# An antibody Fv against a phosphopantetheine binding protein

The target was a phosphopantetheine binding protein from Pseudomonadota, possibly a single domain of it.

Target sequence: MNTTTVNQARDIVKKSIIDVLEIEEINNNDDFFNVGGCSLTALDVIEKINEQTGKKIPLREFLSDPTPDALAEILCDMKQ

Starting Fv, numbered sequentially along each chain: VH: QVQLQESGAEVMKPGASVKISCKATGYTYPVPNIEWVKQRPGHGLEWIGEIFPSLGIIYYNEKFKGKATFTADTSSNTAYMQLSSLTSEDSAVYYCARFGRSGSYWGQGTTLTVSS VL: DIELTQSPATLSVTPGDSVSLSCRASQSVNQFLHWYQQKSHESPRLLIKYASTLESGIPSRFSGSGSGTDFTLSINSVETEDFGMYFCQQSLSIPITFGGGTKLEIK

Here is the predicted structure of the unmutated complex.
């Protein structure tokens, strides 16, 4: 994926979180750790996003701002 | 709106310990993470490490393991750094900071002077 | 550890000049490179985040470019309030590291 809109990135992030945590939904500003996430599932989400985008979000960036909105912005800024 | 307030300047003797506080305000929930940074004239900025209080995760720069110890009180949204076995090399300005996606926020700095 | 090398160490300029400050990483940091200004007796102030994104409230005469290992901070038409120290910082990997700084001073 060479170019991703923030909306496309956000959808990828949300779907990845939903799939890993086996939950029904997540809001754009929901904190991953408040909806049932933990450090291990954060790594699973990072890898799932990497499989779809070729972009591996650094763990500490995920831990610092663990919302679909923030993670989508990081994905849009990153180069492969 | 986000503000980090550090404790005041300290003058300490060699061999003592000191604890610097960093209170975060302007959040509606516990601050996600607090960084600690040392600055001495001629040595630039050195990252000491970071704490994620709600997650119980701490990362130390290897250079500062054994020197610095991080703790936090999430109910008061306050992070702490203890520096032990002080020497003149510990004389510096110490900042707390929050490095986040939406920006970086820095405390005002705490000047530590270690004099014999 | 990822080493950040800034050059030049000092820039002496007259207000109105345009300048570029360099930051080179010892290995790729992708876009995880940030620029700070620090004036005498003040805390660092974020100028540019993620290589090229201007922080809110920072004048548009500041801009950042680069990716991977080579990064540039540009100041178009330096103003008197711009004199001070400039640092780059990477956030890709622990330990987080800073460049040694470039001092921007009046000629």
């Amino acid at each position: 994926m060479n170019t991703t809109t923030v909306n496309q990135a956000r959808d990828i992030v949300k779907k990845s979180i939903i799939d890993v945590l086996e939950i029904e939904e997540i809001n754009n500003n929901d904190d991953f750790f408040n909806v049932g996430g933990c450090s291990l599932t954060a790594l699973d989400v990072i890898e799932k996003i990497n499989e779809q985008t070729g972009k591996k979000i650094p763990l500490r960036e995920f831990l610092s701002d663990p919302t679909p909105d923030a993670l989508a912005e990081i994905l849009c800024d990153m180069k492969q | 709106q986000v503000q980090l307030q550090e404790s005041g300047a300290e003058v300490m003797k060699p061999g003592a310990s000191v604890k610097i506080s960093c209170k975060a305000t302007g959040y509606t929930y516990p601050v996600p993470n607090i960084e600690w940074v040392k600055q001495r004239p001629g040595h630039g900025l050195e990252w000491i490490g970071e704490i994620f209080p709600s997650l119980g995760i701490i990362y130390y720069n290897e250079k500062f393991k054994g020197k610095a110890t991080f703790t936090a009180d999430t109910s008061s949204n306050t992070a702490y750094m203890q520096l032990s076995s002080l020497t003149s090399e510990d004389s510096a300005v110490y900042y707390c900071a929050r490095f986040g996606r939406s920006g970086s926020y820095w405390g005002q700095g705490t000047t530590l002077t270690v004099s014999s | 550890d990822i080493e950040l090398t800034q050059s030049p160490a000092t820039l002496s300029v007259t207000p109105g000049d345009s300048v570029s400050l360099s930051c080179r990483a010892s290995q790729s940091v992708n876009q995880f490179l940030h620029w700070y200004q620090q004036k005498s007796h003040e805390s660092p102030r974020l100028l540019i985040k993620y290589a090229s994104t201007l922080e809110s409230g920072i004048p548009s005469r500041f801009s950042g470019s680069g990716s991977g290992t080579d990064f540039t901070l540009s100041i178009n038409s330096v103003e008197t309030e711009d004199f001070g120290m400039y640092f780059c910082q990477q956030s890709l990997s622990i330990p987080i590291t800073f460049g040694g700084g470039t001092k921007l001073e009046i000629k």

All structures and outcomes here were computed, and none was tested by experiment.

## VL Q31->H

The first mutant carried VL Q31->H in CDR-L1, where the glutamine lay against target D77 and K79.

Predicted affinity was lower, so the starting design remained the template. The histidine kept the contact with K79 and formed a hydrogen bond to the backbone of D77, but no longer rested against that residue. A flexible amide may have fitted this surface better than a rigid ring.

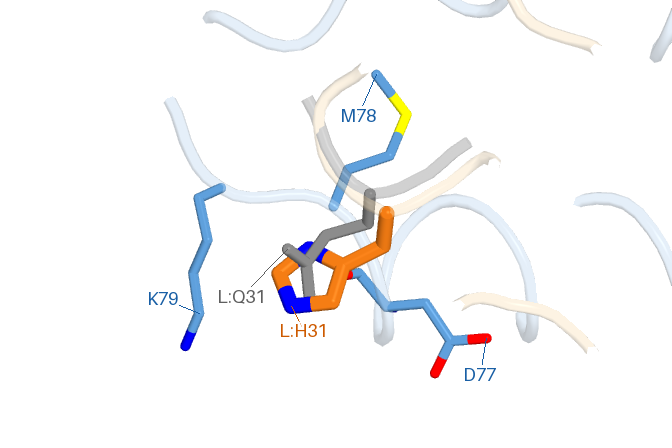
VL Q31->H beside target D77, M78 and K79, with the old side chain in gray, the new one in orange and the target's residues in blue. Here and below, any dashes link polar atoms that lie close in one sampled model; the text follows the consensus of the predictions, so the two can differ.

## VH P32->K/R101->Y

VH P32, in CDR-H1, only grazed target S64. VH R101, in CDR-H3, formed salt bridges with target E73 and D77, lay against D65, E73 and I74, and hydrogen-bonded to D65 through its backbone.

With P32->K/R101->Y the Fv was a better predicted binder, and it became the template. K32 reached a salt bridge with target D31 and lay along S64 and P66. Y101 gave up the arginine's salt bridges but kept its other contacts and hydrogen-bonded to D77, while VL Y50 settled against target E61. The lysine probably extended the interface as the tyrosine preserved much of the existing fit, though neither change was tested alone.

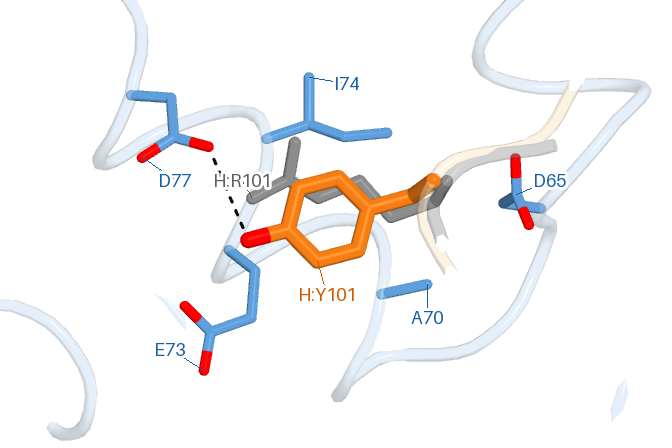
VH R101->Y among target D65, A70, E73, I74 and D77.

## VH G100->D

The change VH G100->D put a carboxylate on a CDR-H3 glycine that had made only slight contact with target D65.

Predicted affinity was far lower, and the glycine was kept. D100 sat close to the like charge of D65. VH R98 lost its salt bridge to that residue, VH Y101 no longer lay against it, and VL Y50 loosened against target E61. Repulsion, perhaps with crowding where there had been no side chain, seemed to have disturbed the surrounding contacts.

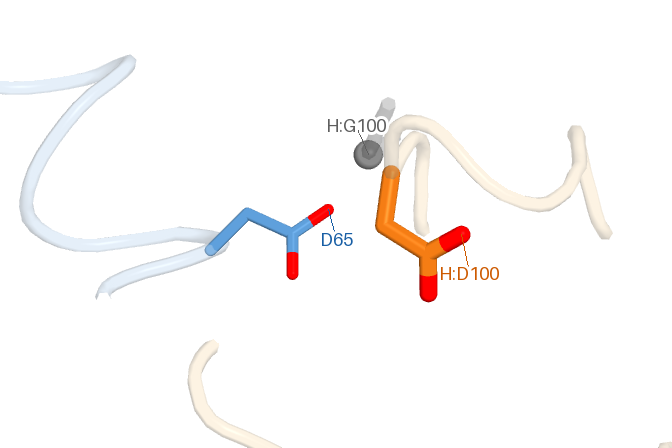
VH G100->D next to target D65.

## VH N33->D/VL F32->L

This mutant combined VH N33->D with VL F32->L. The CDR-H1 asparagine had brushed target R60 and S64, and the CDR-L1 phenylalanine had covered target P58, E61, I74 and M78.

It was a poorer predicted binder and was set aside. D33 gained a salt bridge with R60 and a hydrogen bond to S64, but L32 reached only P58 and E61. Among other shifts, the neighboring VL N30 lost its hydrogen bond to the backbone of target K79. Uncovering the hydrophobic I74 and M78 may have cost more than the polar contacts returned, although the effects of the two changes could not be separated.

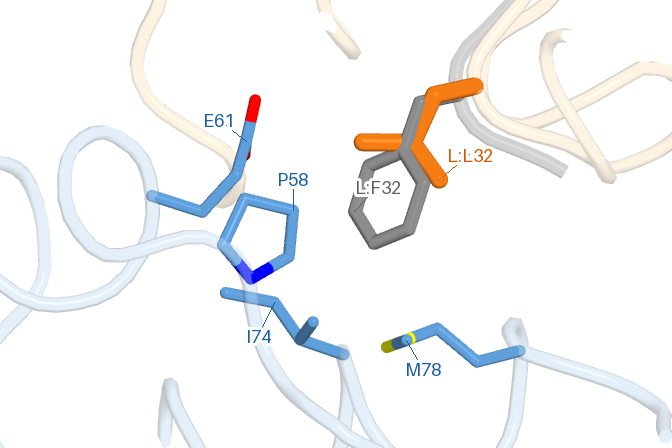
VL F32->L facing target P58, E61, I74 and M78.

## VL Y50->K/I96->D

VL Y50, in CDR-L2, hydrogen-bonded to target E61 and rested on E61, I74 and D77. VL I96, in CDR-L3, lay against target R60. The changes Y50->K/I96->D gave each position a charge opposite to that of a nearby target residue.

The result was a much poorer predicted binder, and the template stood. The complex could not be modelled reliably, so no new contacts could be assigned. One possibility was that these positions needed nonpolar surface, since a buried charge must shed its water and recovers that cost only when it pairs closely.

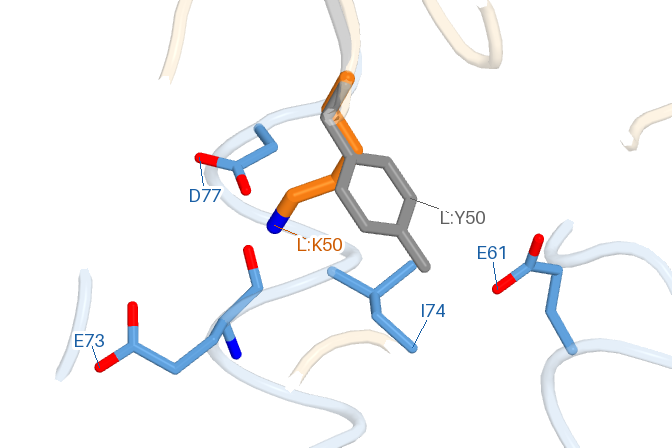
VL Y50->K, with the mutant overlaid on the template's pose, near target E61, E73, I74 and D77.

## VH Y59->V

In CDR-H2, VH Y59->V replaced a tyrosine that lightly touched target L59 and L63.

Predicted affinity was essentially unchanged, and the change was not carried forward. The valine made no lasting contact with the target, which suggested that the tyrosine's marginal contacts had been dispensable.

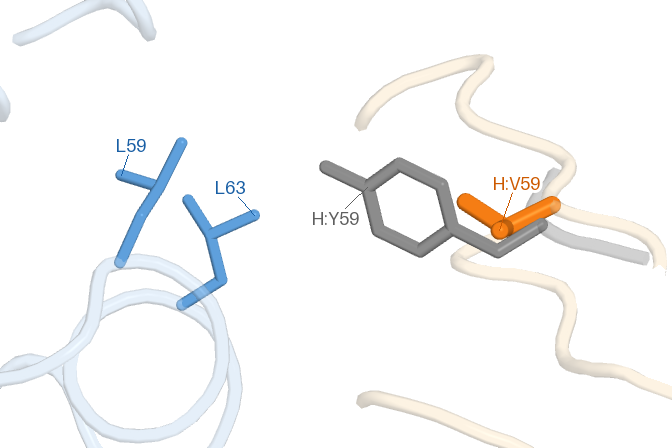
VH Y59->V near target L59 and L63.

## VH R98->P

VH R98, at the base of CDR-H3, formed a salt bridge with target D65 and a hydrogen bond to the backbone of target S64. This mutant had proline in its place.

Predicted affinity fell sharply, and the arginine stayed. No dependable binding arrangement emerged for the mutant. Proline could supply neither interaction, and its ring restricts the backbone, so it may also have reshaped the loop carrying VH Y101.

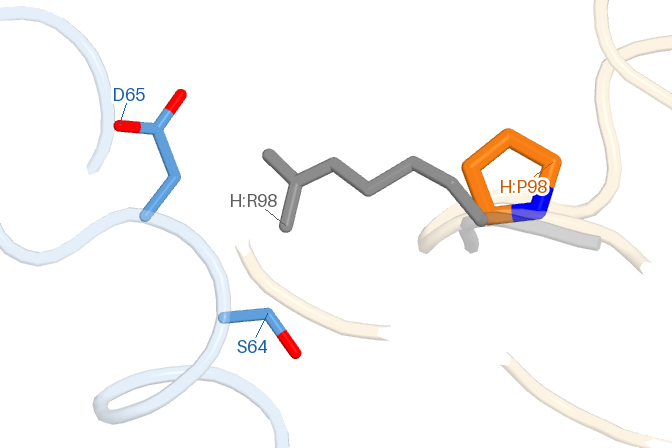
VH R98->P beside target S64 and D65.

## VH K32->L/N33->H

Adjacent CDR-H1 residues were altered in VH K32->L/N33->H. The lysine had paired with target D31 and lain against S64 and P66, whereas the asparagine had just reached target R60 and S64.

This was a far poorer predicted binder, and neither change was kept. L32 held no consistent contact with the target. H33 hydrogen-bonded to S64, and VH S102 to target D65, but these bonds evidently did not compensate. Loss of the lysine's reach and charge was a plausible cause, though the bulkier histidine may have contributed.

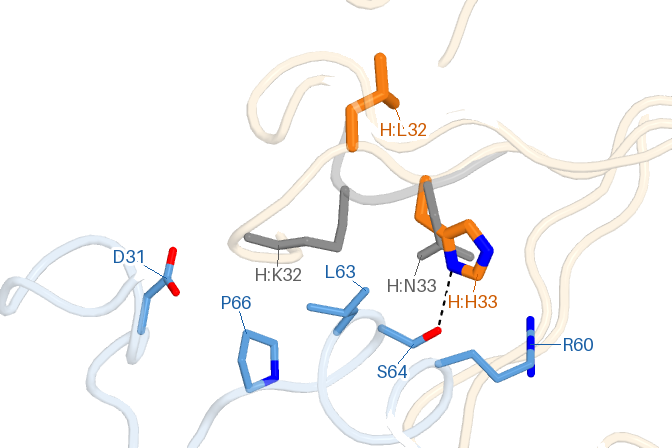
VH K32->L/N33->H with target D31, R60, L63, S64 and P66.

## VH Y59->N

The change VH Y59->N returned to the CDR-H2 tyrosine that skimmed target L59 and L63, this time with a small polar side chain.

Predicted affinity was higher, and the mutant became the template. Like the earlier valine, the asparagine had no persistent contact with the target. The contacts therefore did not explain why it helped when valine had not.

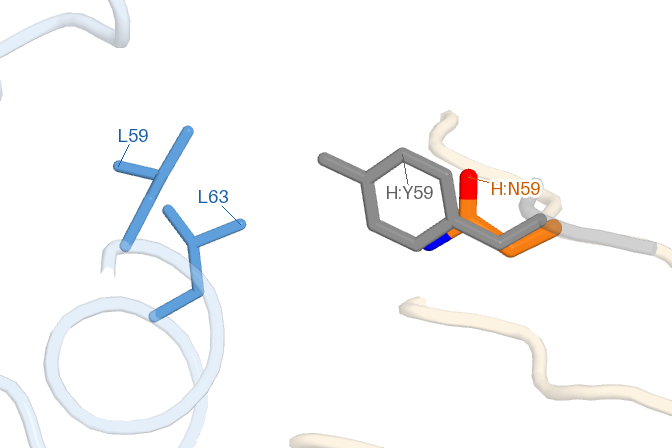
VH Y59->N near target L59 and L63.

## VH F52->L

VH F52, in CDR-H2, rested on L63 in a target helix. The change F52->L kept the position hydrophobic while removing its aromatic ring.

The leucine mutant was a much poorer predicted binder, so phenylalanine was retained. L52 scarcely reached L63. Hydrophobicity alone was apparently insufficient, and the length and flat face of the ring were probably needed to close the gap.

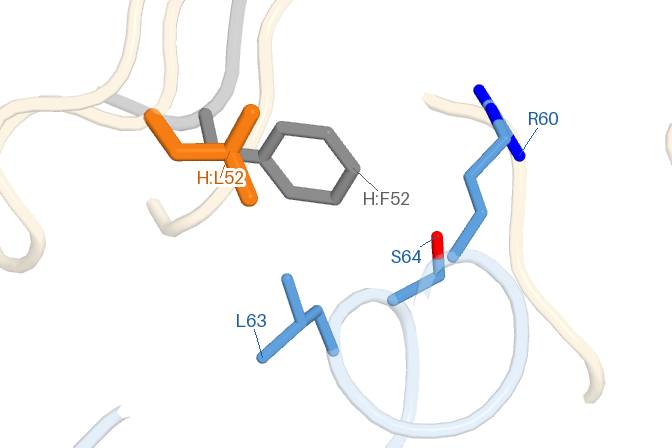
VH F52->L facing target R60, L63 and S64.

## VL L92->Y

In CDR-L3, VL L92->Y placed an aromatic ring where leucine had lain against target P58, a loop residue.

This made the Fv a better predicted binder, and it was adopted as the template. Y92 also lay against P58, and the framework residue VL S67 came into contact with target K79. Aromatic rings stack well on proline, which may have accounted for the gain, perhaps together with a small shift in how VL sat.

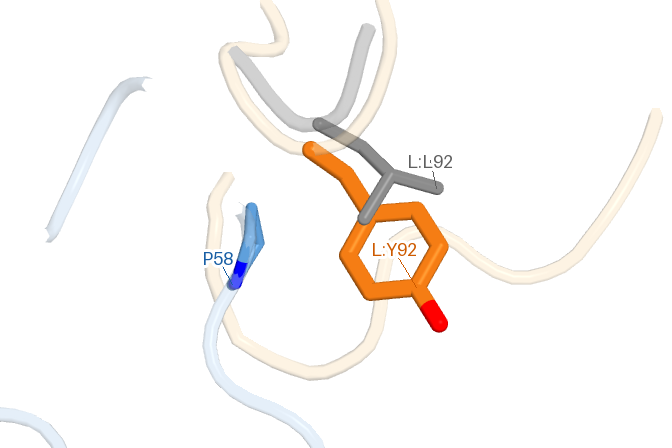
VL L92->Y against target P58.

## VL S91->R

VL S91, in CDR-L3, hydrogen-bonded to target E61. The change S91->R substituted a long, positively charged side chain.

Predicted affinity was lower, and the serine was kept. R91 formed a salt bridge with E61, but also came close to the like charge of target R60. VH Y101 lost contact with target I74, and VL Y50 no longer rested on E61. Repulsion and added bulk probably outweighed the new ion pair.

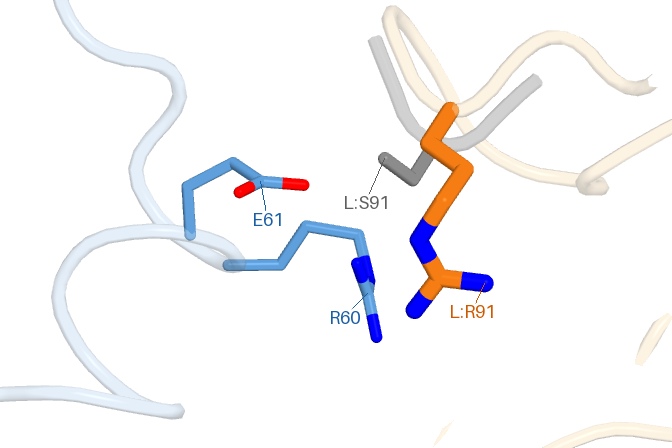
VL S91->R beside target R60 and E61.

## VH F52->Y

The change VH F52->Y added a hydroxyl to the CDR-H2 ring, which in the current template lay against target L63 and S64.

Predicted affinity stayed about level, and the template was left as it was. Y52 kept the same partners, although VH L55 lost its contact with L63. Taken with the leucine mutant, this suggested that the ring mattered and the hydroxyl added little.

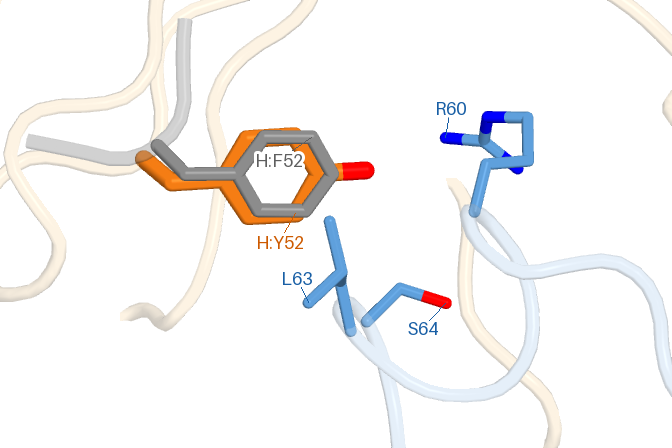
VH F52->Y facing target R60, L63 and S64.

## VH I57->V

VH I57, another CDR-H2 residue in contact with target L63, was shortened by one carbon in I57->V.

The mutant was neither a better nor a poorer predicted binder to any clear degree, and isoleucine remained. V57 made only glancing contact with target S39 and L63. A looser fit seemed tolerable here, possibly because VH F52 still covered L63.

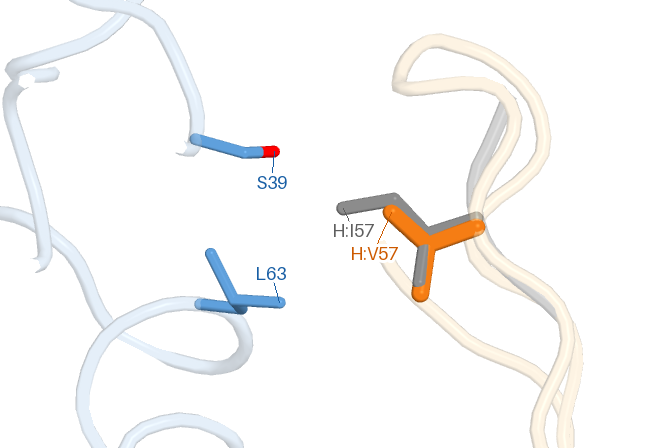
VH I57->V near target S39 and L63.

## VL S91->R/Y92->D

The CDR-L3 changes VL S91->R/Y92->D replaced both the serine bonded to target E61 and the tyrosine resting on target P58.

Predicted affinity was far lower, and the pair was discarded. R91 again bridged to E61 while sitting close to target R60, and D92 made no stable contact. In CDR-L1, VL N30 lost its hydrogen bond to target K79, Q31 left D77, and F32 left I74. Because S91->R alone had done less harm on the same template, the aspartate likely added to the loss by leaving P58 without a nonpolar partner at this position.

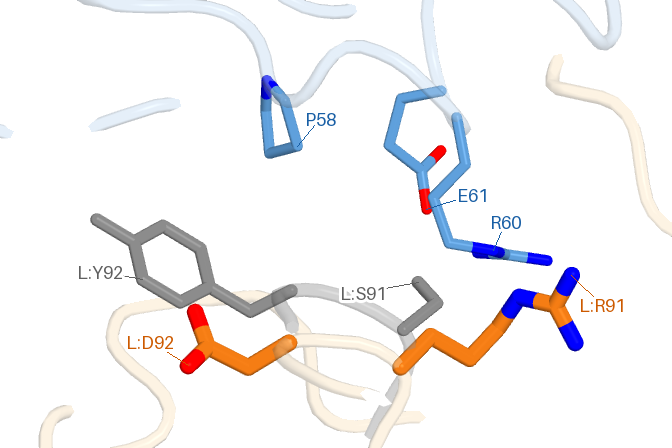
VL S91->R/Y92->D with target P58, R60 and E61.

## VH G100->W/VL S91->P

This mutant joined VH G100->W, at the glycine that grazed target D65, with VL S91->P, at the serine that hydrogen-bonded to target E61.

It was a far poorer predicted binder and did not replace the template. W100 lay against D65, while P91 lacked the hydrogen bond and only brushed target R60 and E61. VH Y101 gained contact with target D77, but VH K32 came away from target S64 and P66, and VH F52 from S64. The tryptophan may have wedged VH away from the target, though the proline could have shared the blame.

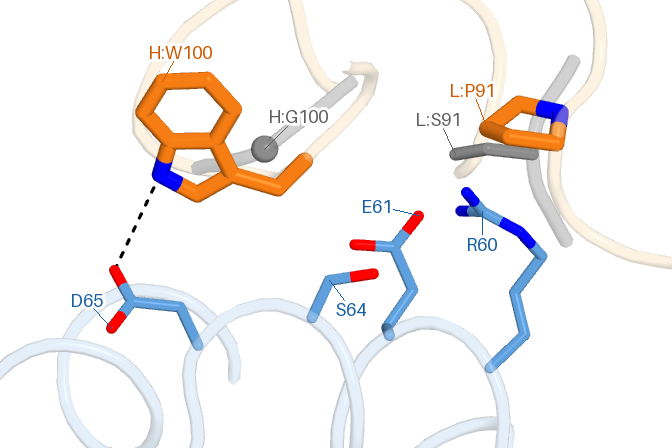
VH G100->W/VL S91->P with target R60, E61, S64 and D65.

## The final design

The best design carried VH P32->K/Y59->N/R101->Y and VL L92->Y. It was a far better predicted binder than the starting Fv, and its interface was modelled with confidence.

Final sequence: VH: QVQLQESGAEVMKPGASVKISCKATGYTYPVKNIEWVKQRPGHGLEWIGEIFPSLGIINYNEKFKGKATFTADTSSNTAYMQLSSLTSEDSAVYYCARFGYSGSYWGQGTTLTVSS VL: DIELTQSPATLSVTPGDSVSLSCRASQSVNQFLHWYQQKSHESPRLLIKYASTLESGIPSRFSGSGSGTDFTLSINSVETEDFGMYFCQQSYSIPITFGGGTKLEIK

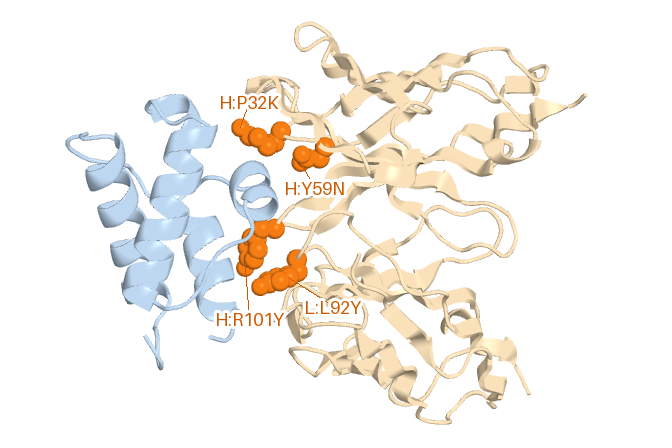
The final complex, with the target in pale blue, the Fv in pale orange and the side chains that differ from the start as orange spheres.

## What the target wanted from a binder

The predictions favored long, positive side chains where they could reach the target's loop aspartates, with VH K32 at D31 and VH R98 at D65. Target R60 was paired with VH E35 and E50, which were never varied, and flanked by the nonpolar VL I96.

Aromatic rings carried much of the remaining modelled interface. VH 52 accepted phenylalanine or tyrosine against target L63, and VL 92 did best as tyrosine against target P58. VL F32, VL Y50 and VH Y101 gathered around target I74, although the evidence for each came from paired changes.

Smaller residues were preferred at VH G100, beside target D65, and VL S91, hydrogen-bonded to target E61. Glutamine fared better than histidine at VL 31, and asparagine was favored at VH 59 for no evident reason.

The predictions argued against placing a like charge beside target D65 or R60, trading the interface rings for aliphatic or charged residues, and putting proline at VH 98. A new salt bridge or hydrogen bond was no assurance of higher predicted affinity when existing contacts were lost along with it.